Side-chain replacements in a minibinder against a DUF4194 protein

The target was a DUF4194 domain-containing protein from Gammaproteobacteria.

Target sequence: MSDILASHAFSEQAQLDQSTLLIRLLKGPVYRSRHRDLWEQLLRDQQVIRDYFQHLGLGLTLDNSEGYAFLAQLQFESEDSELPRLITRRSLTFIQTLLLVALRKRLAEHDDEESAPRLIVSRQEIYQWLQPYSPEVSNELKQQREYDALIKKVAEMGFLSSIANLPDDFEVQRIIKAFVNAEQIAEFTVLLTPAQEQKDD

Starting binder sequence: MTVEEMDERLMLLFDLTSEFHKKVKKSGSKKDKKKFKKVRKLMKKLFKLYMKAIFGDPSFSAEEFEEIFYEIIRLMKQ

Predicted complex (target, then binder):
Amino acid sequence: MSDILASHAFSEQAQLDQSTLLIRLLKGPVYRSRHRDLWEQLLRDQQVIRDYFQHLGLGLTLDNSEGYAFLAQLQFESEDSELPRLITRRSLTFIQTLLLVALRKRLAEHDDEESAPRLIVSRQEIYQWLQPYSPEVSNELKQQREYDALIKKVAEMGFLSSIANLPDDFEVQRIIKAFVNAEQIAEFTVLLTPAQEQKDD
Amino acid sequence: MTVEEMDERLMLLFDLTSEFHKKVKKSGSKKDKKKFKKVRKLMKKLFKLYMKAIFGDPSFSAEEFEEIFYEIIRLMKQ
């Protein structure tokens, strides 16, 4: 029986707060910079959250120094692990992966410079990174639309965030640093890019 | 070969190919344009191998990754 389910008499507000955090984690990553109240609650309730999600085969990955947390599918030591995956894996395209590697490179350079705490990249910078690997086109508007669709997709994955009143600038989310380990990258991708519904009976 | 080692190499290649591309655009040389087309093809192959490693595909070959990595370097140097 889960510790959450067997909890002592919680106040109605404490139960609501805990349920909200669980649901929020299922919806996507939690960031200290964007979800301060949820973040502080997560730090207080870490073990309860980990215990709950273990029943679903999910582990909490939390990096307090980098300020992100997300759920990932647990990996078992056995090669014969047969745990059903909660979300169908999605493959990344070449150009999506290229952009992710470029963003991680830029973040590493930013951290070495000890500059502003957040990394902002412009739309034009991203275009310049992608141009060598794009098909040769004579129509720059079509190319920009394709780049903008890519930026939107990477933002939906949680690696970029739009900035209010700055439509041509994006914040690079530090969670992109978790994109360095084969197991973490695979599970992170599964959780950030929701799979198609499992309705094929 | 670890995913971190592959990341470092891809980041290096990203820098080197970007610099080579600028050189190709400035010169307009037909020879250099041909070289960059081959570099781009090999980069796509390299990223496919990277994705195989990420998703634990048993067909991943670290030897193939190394071969393609150094072929890209060789093409850009001469």
């Amino acid at each position: 029986m889960s510790d959450i389910l067997a909890s002592h008499a919680f106040s109605e507000q404490a139960q609501l707060d805990q349920s909200t955090l669980l649901i929020r984690l299922l919806k996507g990553p939690v960031y200290r910079s964007r979800h301060r109240d949820l973040w502080e609650q997560l730090l207080r309730d870490q073990q309860v959250i980990r215990d709950y999600f273990q029943h679903l085969g999910l582990g909490l990955t939390l990096d307090n120094s980098e300020g992100y947390a997300f759920l990932a599918q647990l990996q078992f030591e056995s090669e014969d692990s047969e745990l059903p995956r909660l979300i169908t894996r999605r493959s990344l395209t070449f150009i999506q992966t290229l952009l992710l590697v470029a963003l991680r490179k830029r973040l590493a350079e930013h951290d070495d410079e000890e500059s502003a705490p957040r990394l902002i990249v412009s739309r034009q910078e991203i275009y310049q990174w992608l141009q060598p690997y794009s098909p040769e086109v004579s129509n720059e508007l079509k190319q920009q639309r394709e780049y903008d669709a890519l930026i939107k997709k990477v933002a939906e994955m949680g690696f970029l965030s739009s900035i209010a009143n700055l439509p041509d600038d994006f914040e690079v989310q530090r969670i992109i640093k978790a994109f360095v380990n084969a197991e973490q990258i695979a599970e992170f991708t599964v959780l950030l890019t929701p799979a198609q519904e499992q309705k094929d009976d | 070969m670890t995913v971190e080692e592959m990341d470092e190499r891809l980041m290096l290649l990203f820098d080197l190919t970007s610099e080579f591309h600028k050189k190709v655009k400035k010169s307009g040389s037909k020879k250099d344009k041909k070289k960059f087309k081959k570099v781009r093809k090999l980069m796509k192959k390299l990223f496919k191998l990277y994705m195989k490693a990420i998703f634990g595909d048993p067909s991943f070959s670290a030897e193939e990754f190394e071969e393609i990595f150094y072929e890209i370097i060789r093409l850009m140097k001469q």

All structures and binding outcomes described here were computed, and none was measured.

The first variant changed arginine 40 to methionine in the binder's second helix. Arg40 had hydrogen-bonded to the backbone of target Pro132 and rested against Tyr133. The variant scored far below the starting design. Met40 still met Tyr133, and binder Ile54 gained contact with target Phe179, but the hydrogen bond was gone. Methionine cannot donate one, which probably explains the loss.

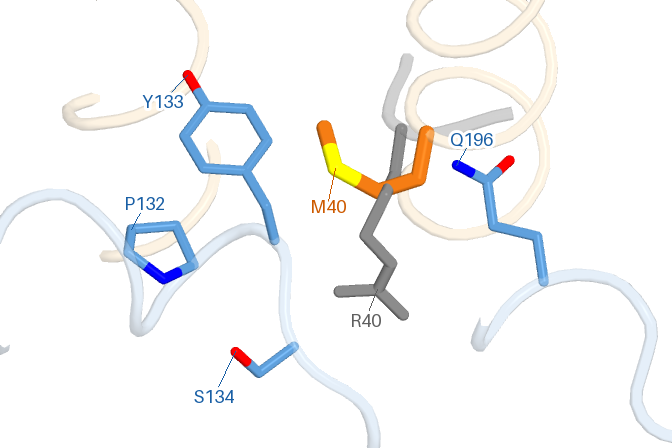
Arginine 40 to methionine near Pro132 and Tyr133, with the old side chain in gray, the new one in orange and target residues in blue. Only one of the repeated predictions is pictured each time, with dashes for its possible hydrogen bonds; the text goes by what most predictions agree on, which may be fewer bonds.

Also on the second helix, tyrosine 50 to lysine replaced a ring lying against target Thr97 and Phe179. Predicted affinity decreased sharply, and the binder could not be placed reliably. A flexible, charged chain may be a poor substitute for a ring on this largely nonpolar surface.

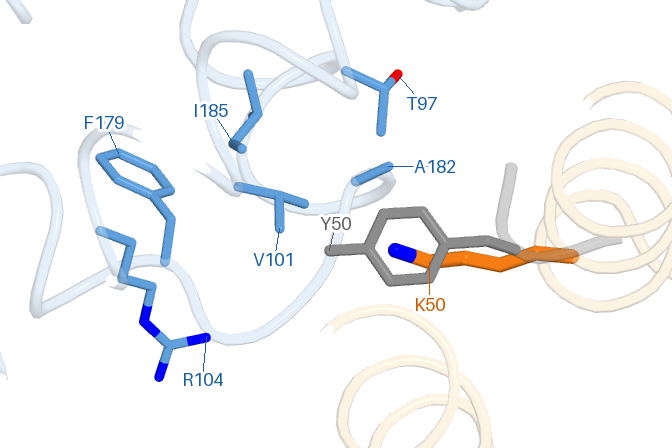
Tyrosine 50 to lysine, with target Thr97, Val101 and Phe179.

One variant combined glutamate 4 to aspartate and histidine 21 to glutamine in the first helix with lysine 44 to arginine and phenylalanine 47 to serine in the second. Glu4 had no regular partner, His21 touched target Pro132, Lys44 touched Phe94, and Phe47 sat against Phe94, Thr97 and Leu98. The set was expected to hurt binding greatly, and its docking was uncertain. Removing the large hydrophobic ring at 47 is a plausible cause, though the replacements could not be judged separately.

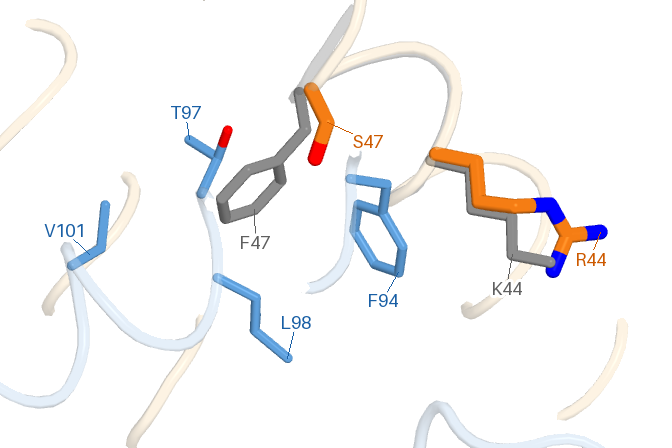
Phenylalanine 47 to serine and lysine 44 to arginine, laid onto the earlier pose beside target Phe94, Thr97 and Leu98.

Isoleucine 54 to tyrosine enlarged a second-helix residue that only grazed target Phe179. This variant scored below the starting design. Tyr54 lay against Phe179 and Val180 and hydrogen-bonded to their backbone, so the added contacts did not account for the decline.

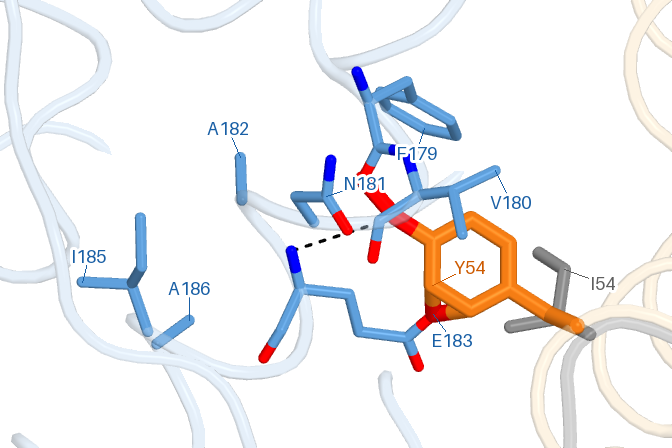
Isoleucine 54 to tyrosine, with target Phe179, Val180 and Ala182.

The second helix then received methionine 43 to valine, tyrosine 50 to histidine, methionine 51 to glutamate and alanine 53 to proline. Met43 had touched target Tyr133, Tyr50 had met Thr97 and Phe179, Met51 had covered Leu92 and Thr97, and Ala53 had no lasting contact. Predicted affinity was essentially unchanged, and the starting design remained the current lead. Val43 reached Phe94 as well as Tyr133, His50 and Glu51 only brushed the target, and Pro53 stayed clear. Close packing at 50 and 51 thus seemed dispensable in this combination, and the earlier lysine may have suffered more from its charge or flexibility than from lost contact.

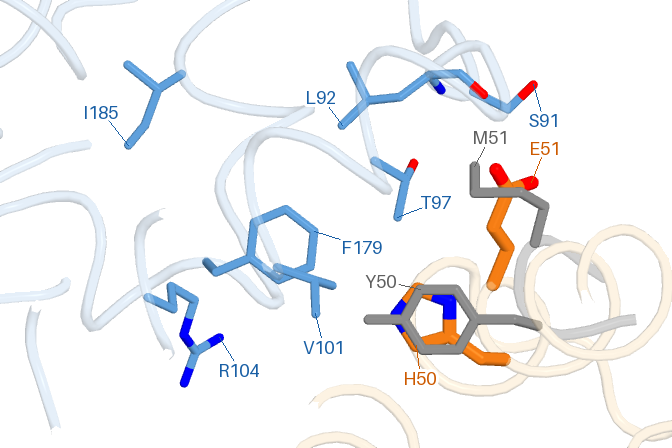
Tyrosine 50 to histidine and methionine 51 to glutamate, with target Leu92, Thr97 and Phe179.

Phenylalanine 47 to leucine altered only the ring that spanned target Phe94, Thr97 and Leu98. The result scored far below the current lead. Leu47 kept Phe94 and Leu98 but no longer reached Thr97, suggesting that shape and reach matter here in addition to hydrophobicity.

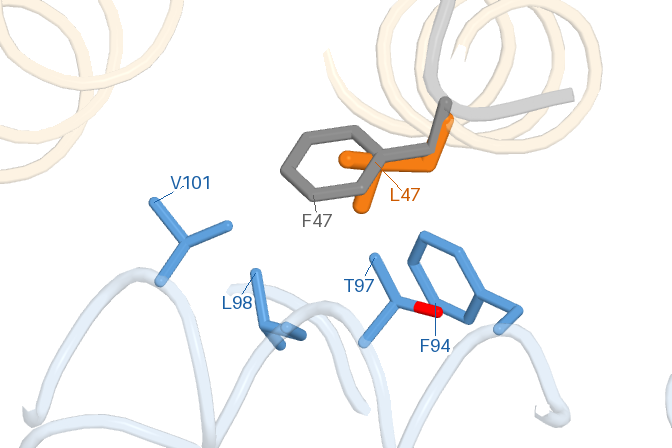
Phenylalanine 47 to leucine among target Phe94, Thr97, Leu98 and Val101.

One helical turn away, lysine 44 to isoleucine replaced the chain resting on target Phe94. A steep decrease in predicted affinity followed, and no dependable binding mode emerged. Lysine can lay its slender stem along an aromatic ring while keeping its charge in water, which a short, branched residue may be unable to imitate.

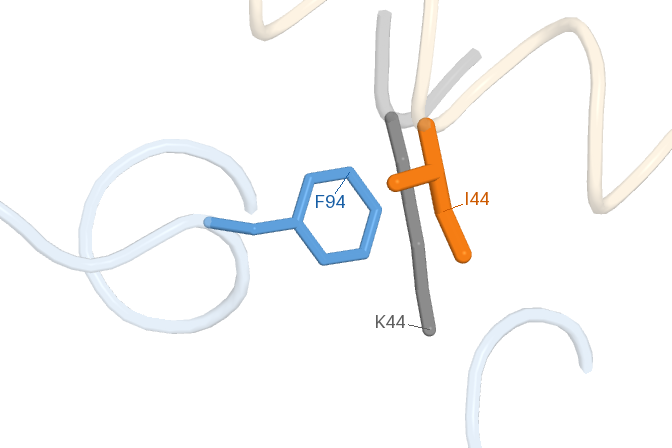
Lysine 44 to isoleucine beside target Phe94.

Valine 3 to tyrosine and histidine 21 to tyrosine, both in the first helix, were combined with methionine 43 to valine and phenylalanine 47 to valine. The old residues touched, respectively, target Val180, Pro132, Tyr133 and the patch around Phe94. Together the replacements were expected to hurt binding. Tyr3, Tyr21 and Val43 kept those partners, and binder Ile54 gained Phe179, while Val47 held Phe94 and Thr97 but lost Leu98. Incomplete coverage of that patch may again have contributed, although the contacts did not clearly show why the penalty was milder than with leucine.

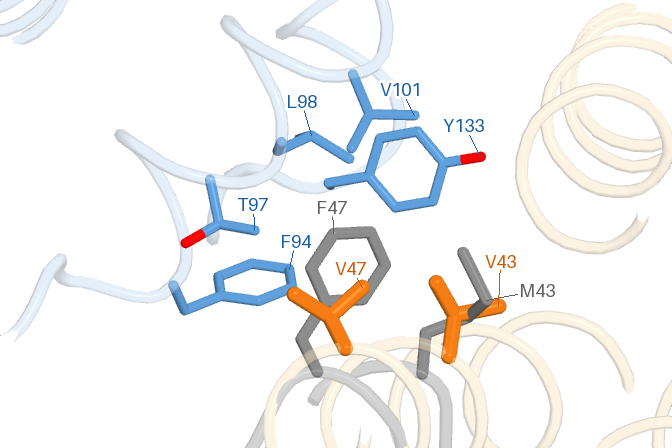
Phenylalanine 47 to valine and methionine 43 to valine, with target Phe94, Thr97, Leu98 and Tyr133.

Serine 18 to glutamine lengthened a first-helix residue that had no consistent contact with the target. The variant scored above the starting design and became the current lead. Gln18 hydrogen-bonded to the backbone of target Trp129, its longer chain apparently bridging a gap that serine could not. Elsewhere, binder Thr17 settled against target Tyr133 and Ile54 against Phe179, while Met43 left Tyr133.

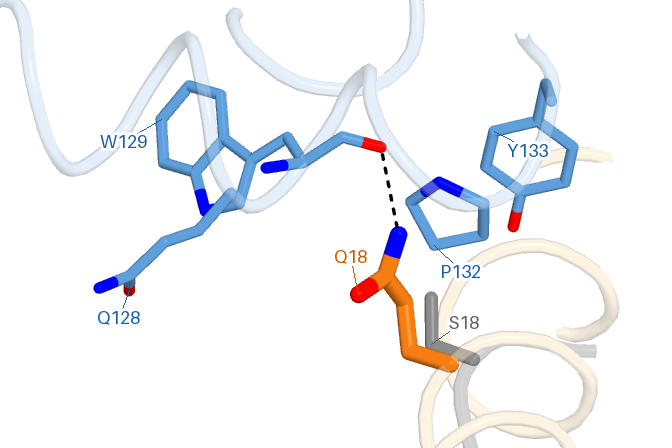
Serine 18 to glutamine, with target Gln128, Trp129 and Tyr133.

With Gln18 retained, a variant added aspartate 7 to glutamine, aspartate 15 to methionine, phenylalanine 36 to isoleucine and lysine 44 to arginine. On the first helix, Asp7 had formed a salt bridge with target Arg104, and Asp15 one with Lys105, close to the like-charged Glu109. On the second, Phe36 had touched Pro132 and Lys44 had touched Phe94. Predicted affinity decreased greatly, and the complex could not be modelled with confidence. Losing the salt bridges might have mattered, but so might disturbing 36 or 44.

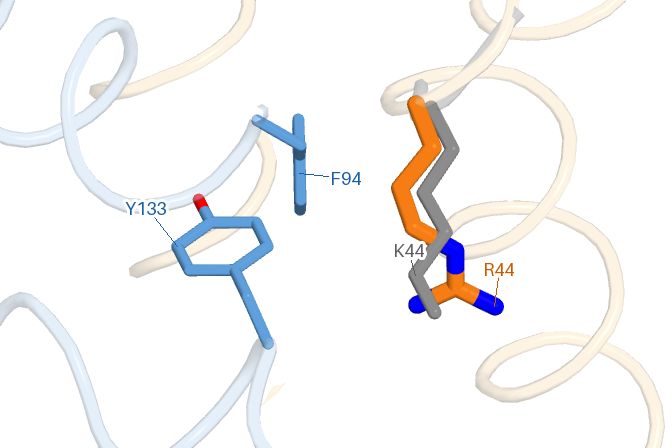
Lysine 44 to arginine, laid onto the earlier pose near target Phe94 and Tyr133.

Another variant joined leucine 10 to tyrosine and phenylalanine 14 to tyrosine in the first helix with phenylalanine 36 to leucine and lysine 37 to arginine in the second. Leu10 had met target Val101, and Phe14 had nestled among Leu98, Ala102, Trp129 and Tyr133. Phe36 touched Pro132, while Lys37 had no stable partner. The variant scored far below the current lead, with its placement unresolved. Extra bulk and hydroxyl groups in a nonpolar region offer one explanation, though no replacement was isolated.

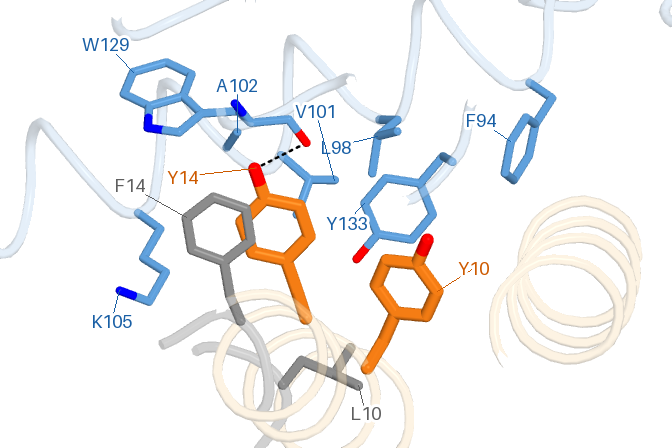
Phenylalanine 14 to tyrosine and leucine 10 to tyrosine, with target Leu98, Val101, Ala102 and Trp129.

Histidine 21 to tyrosine was next made alone, exchanging the ring that lay against target Pro132. It scored about level with the current lead and was not kept. Tyr21 made the same contact, suggesting that either ring can cover the proline. A new hydrogen bond from binder Lys44 to the backbone of target Asp201 brought no evident benefit.

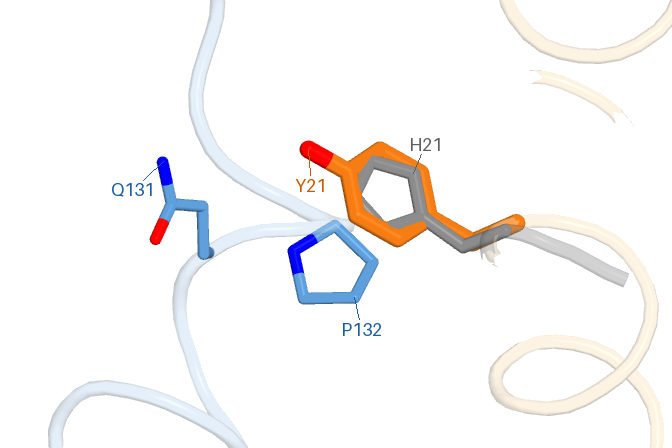
Histidine 21 to tyrosine beside target Gln131 and Pro132.

Histidine 21 to tyrosine was then combined with glutamate 4 to glutamine, aspartate 7 to leucine and methionine 51 to isoleucine. His21 had touched target Pro132, Glu4 had been free, Asp7 had paired with Arg104, and Met51 had met Leu92 and Thr97. Predicted affinity increased, and all four replacements passed into the current lead.

Leu7 traded the salt bridge for nonpolar contact with target Val101 and Val180, Gln4 skimmed Val180, and Tyr21 and Ile51 kept the existing partners. Binder Met43 shifted from target Phe94 to Tyr133, Phe55 lay against Leu92, and Phe14 and Thr17 lost their packing against Tyr133. Burying leucine against the valines is a plausible source of the gain, since exposed salt bridges often contribute little, but the credit belonged to the set.

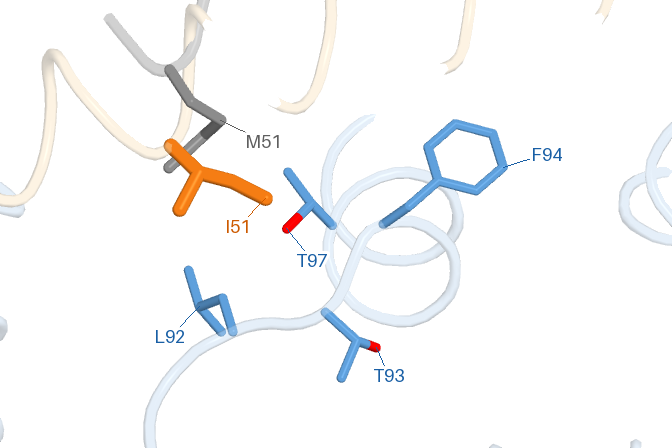
Methionine 51 to isoleucine, with target Leu92, Phe94 and Thr97.

Phenylalanine 36 to histidine changed the second-helix ring touching target Pro132. Predicted affinity hardly moved, and the current lead stood. His36 kept the contact and hydrogen-bonded to the proline's backbone, while binder Arg40 moved its own bond from there to the backbone of target Ser134. Binder Phe14 and Thr17 regained packing with Tyr133, and Leu7 lost Val180. These exchanges may have roughly cancelled.

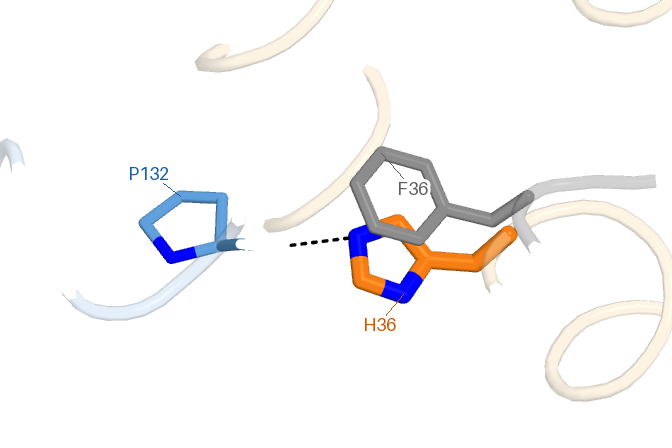
Phenylalanine 36 to histidine beside target Pro132.

Phenylalanine 55 to tyrosine added a hydroxyl to a second-helix ring resting on target Leu92. It was expected neither to help nor to hurt appreciably, and was not adopted. Tyr55 met Ser91 and Glu183 instead, suggesting that a ring at this edge of the site has alternative resting places.

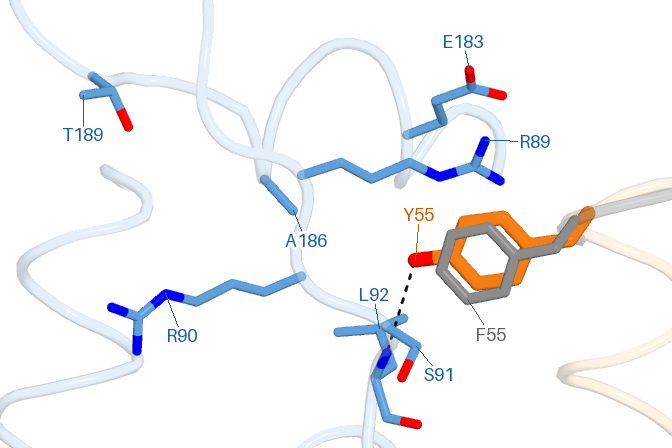
Phenylalanine 55 to tyrosine, with target Ser91, Leu92 and Glu183.

Phenylalanine 55 to tyrosine also appeared with lysine 25 to leucine, lysine 44 to phenylalanine and phenylalanine 47 to tyrosine. Phe55 had touched target Leu92, Lys25 in the first helix had grazed Gln131, Lys44 had met Phe94, and Phe47 had spanned Phe94, Thr97, Leu98 and Val101. This variant scored far below the current lead, and the binder shifted on the target.

Tyr47 left Leu98 and Val101, hydrogen-bonding to Thr97 and the backbone of Leu92 and Thr93. Phe44 stayed on Phe94, Tyr55 moved to Arg89 and Ser91, and Leu25 was out of contact. Binder Leu7 and Leu10 lost target Val101, although Met11 gained it. The new polar bonds apparently did not repay the disturbed hydrophobic packing, but no single replacement could be blamed.

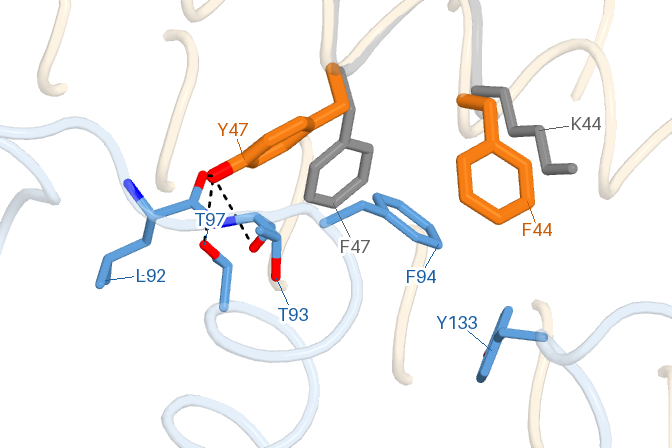
Phenylalanine 47 to tyrosine and lysine 44 to phenylalanine, with the old binder laid onto the new pose near target Leu92, Thr93, Phe94 and Thr97.

The best design overall carried Gln4, Leu7, Gln18, Tyr21 and Ile51. It scored above the starting design, and its interface was predicted with confidence.

Final binder sequence: MTVQEMLERLMLLFDLTQEFYKKVKKSGSKKDKKKFKKVRKLMKKLFKLYIKAIFGDPSFSAEEFEEIFYEIIRLMKQ

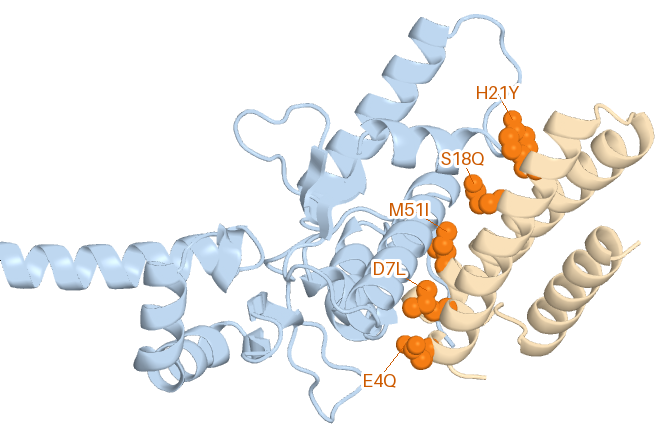
The final complex, with the target in pale blue, the binder in pale orange and side chains that differ from the start as orange spheres.

Against this target, the predictions favored a hydrophobic center, with binder Phe47 across target Phe94, Thr97, Leu98 and Val101, and Lys44 alongside Phe94. Every variant altering either binder position scored lower. The best design also placed Phe14 against target Leu98, Ala102 and Trp129, placed Leu7 and Leu10 against Val101, and paired Asp15 with Lys105, although these residues were only varied in groups. At the rim, the predictions favored long hydrogen-bond donors that reach the target backbone, namely Gln18 at Trp129 and Arg40 at Pro132. Alternative rings were tolerated at binder positions 21, 36 and 55, and at 50 within one combination. They disfavored smaller side chains at 47, isoleucine at 44, methionine at 40, lysine at 50 and tyrosine at 54, and added hydrogen bonds did not by themselves ensure higher predicted affinity.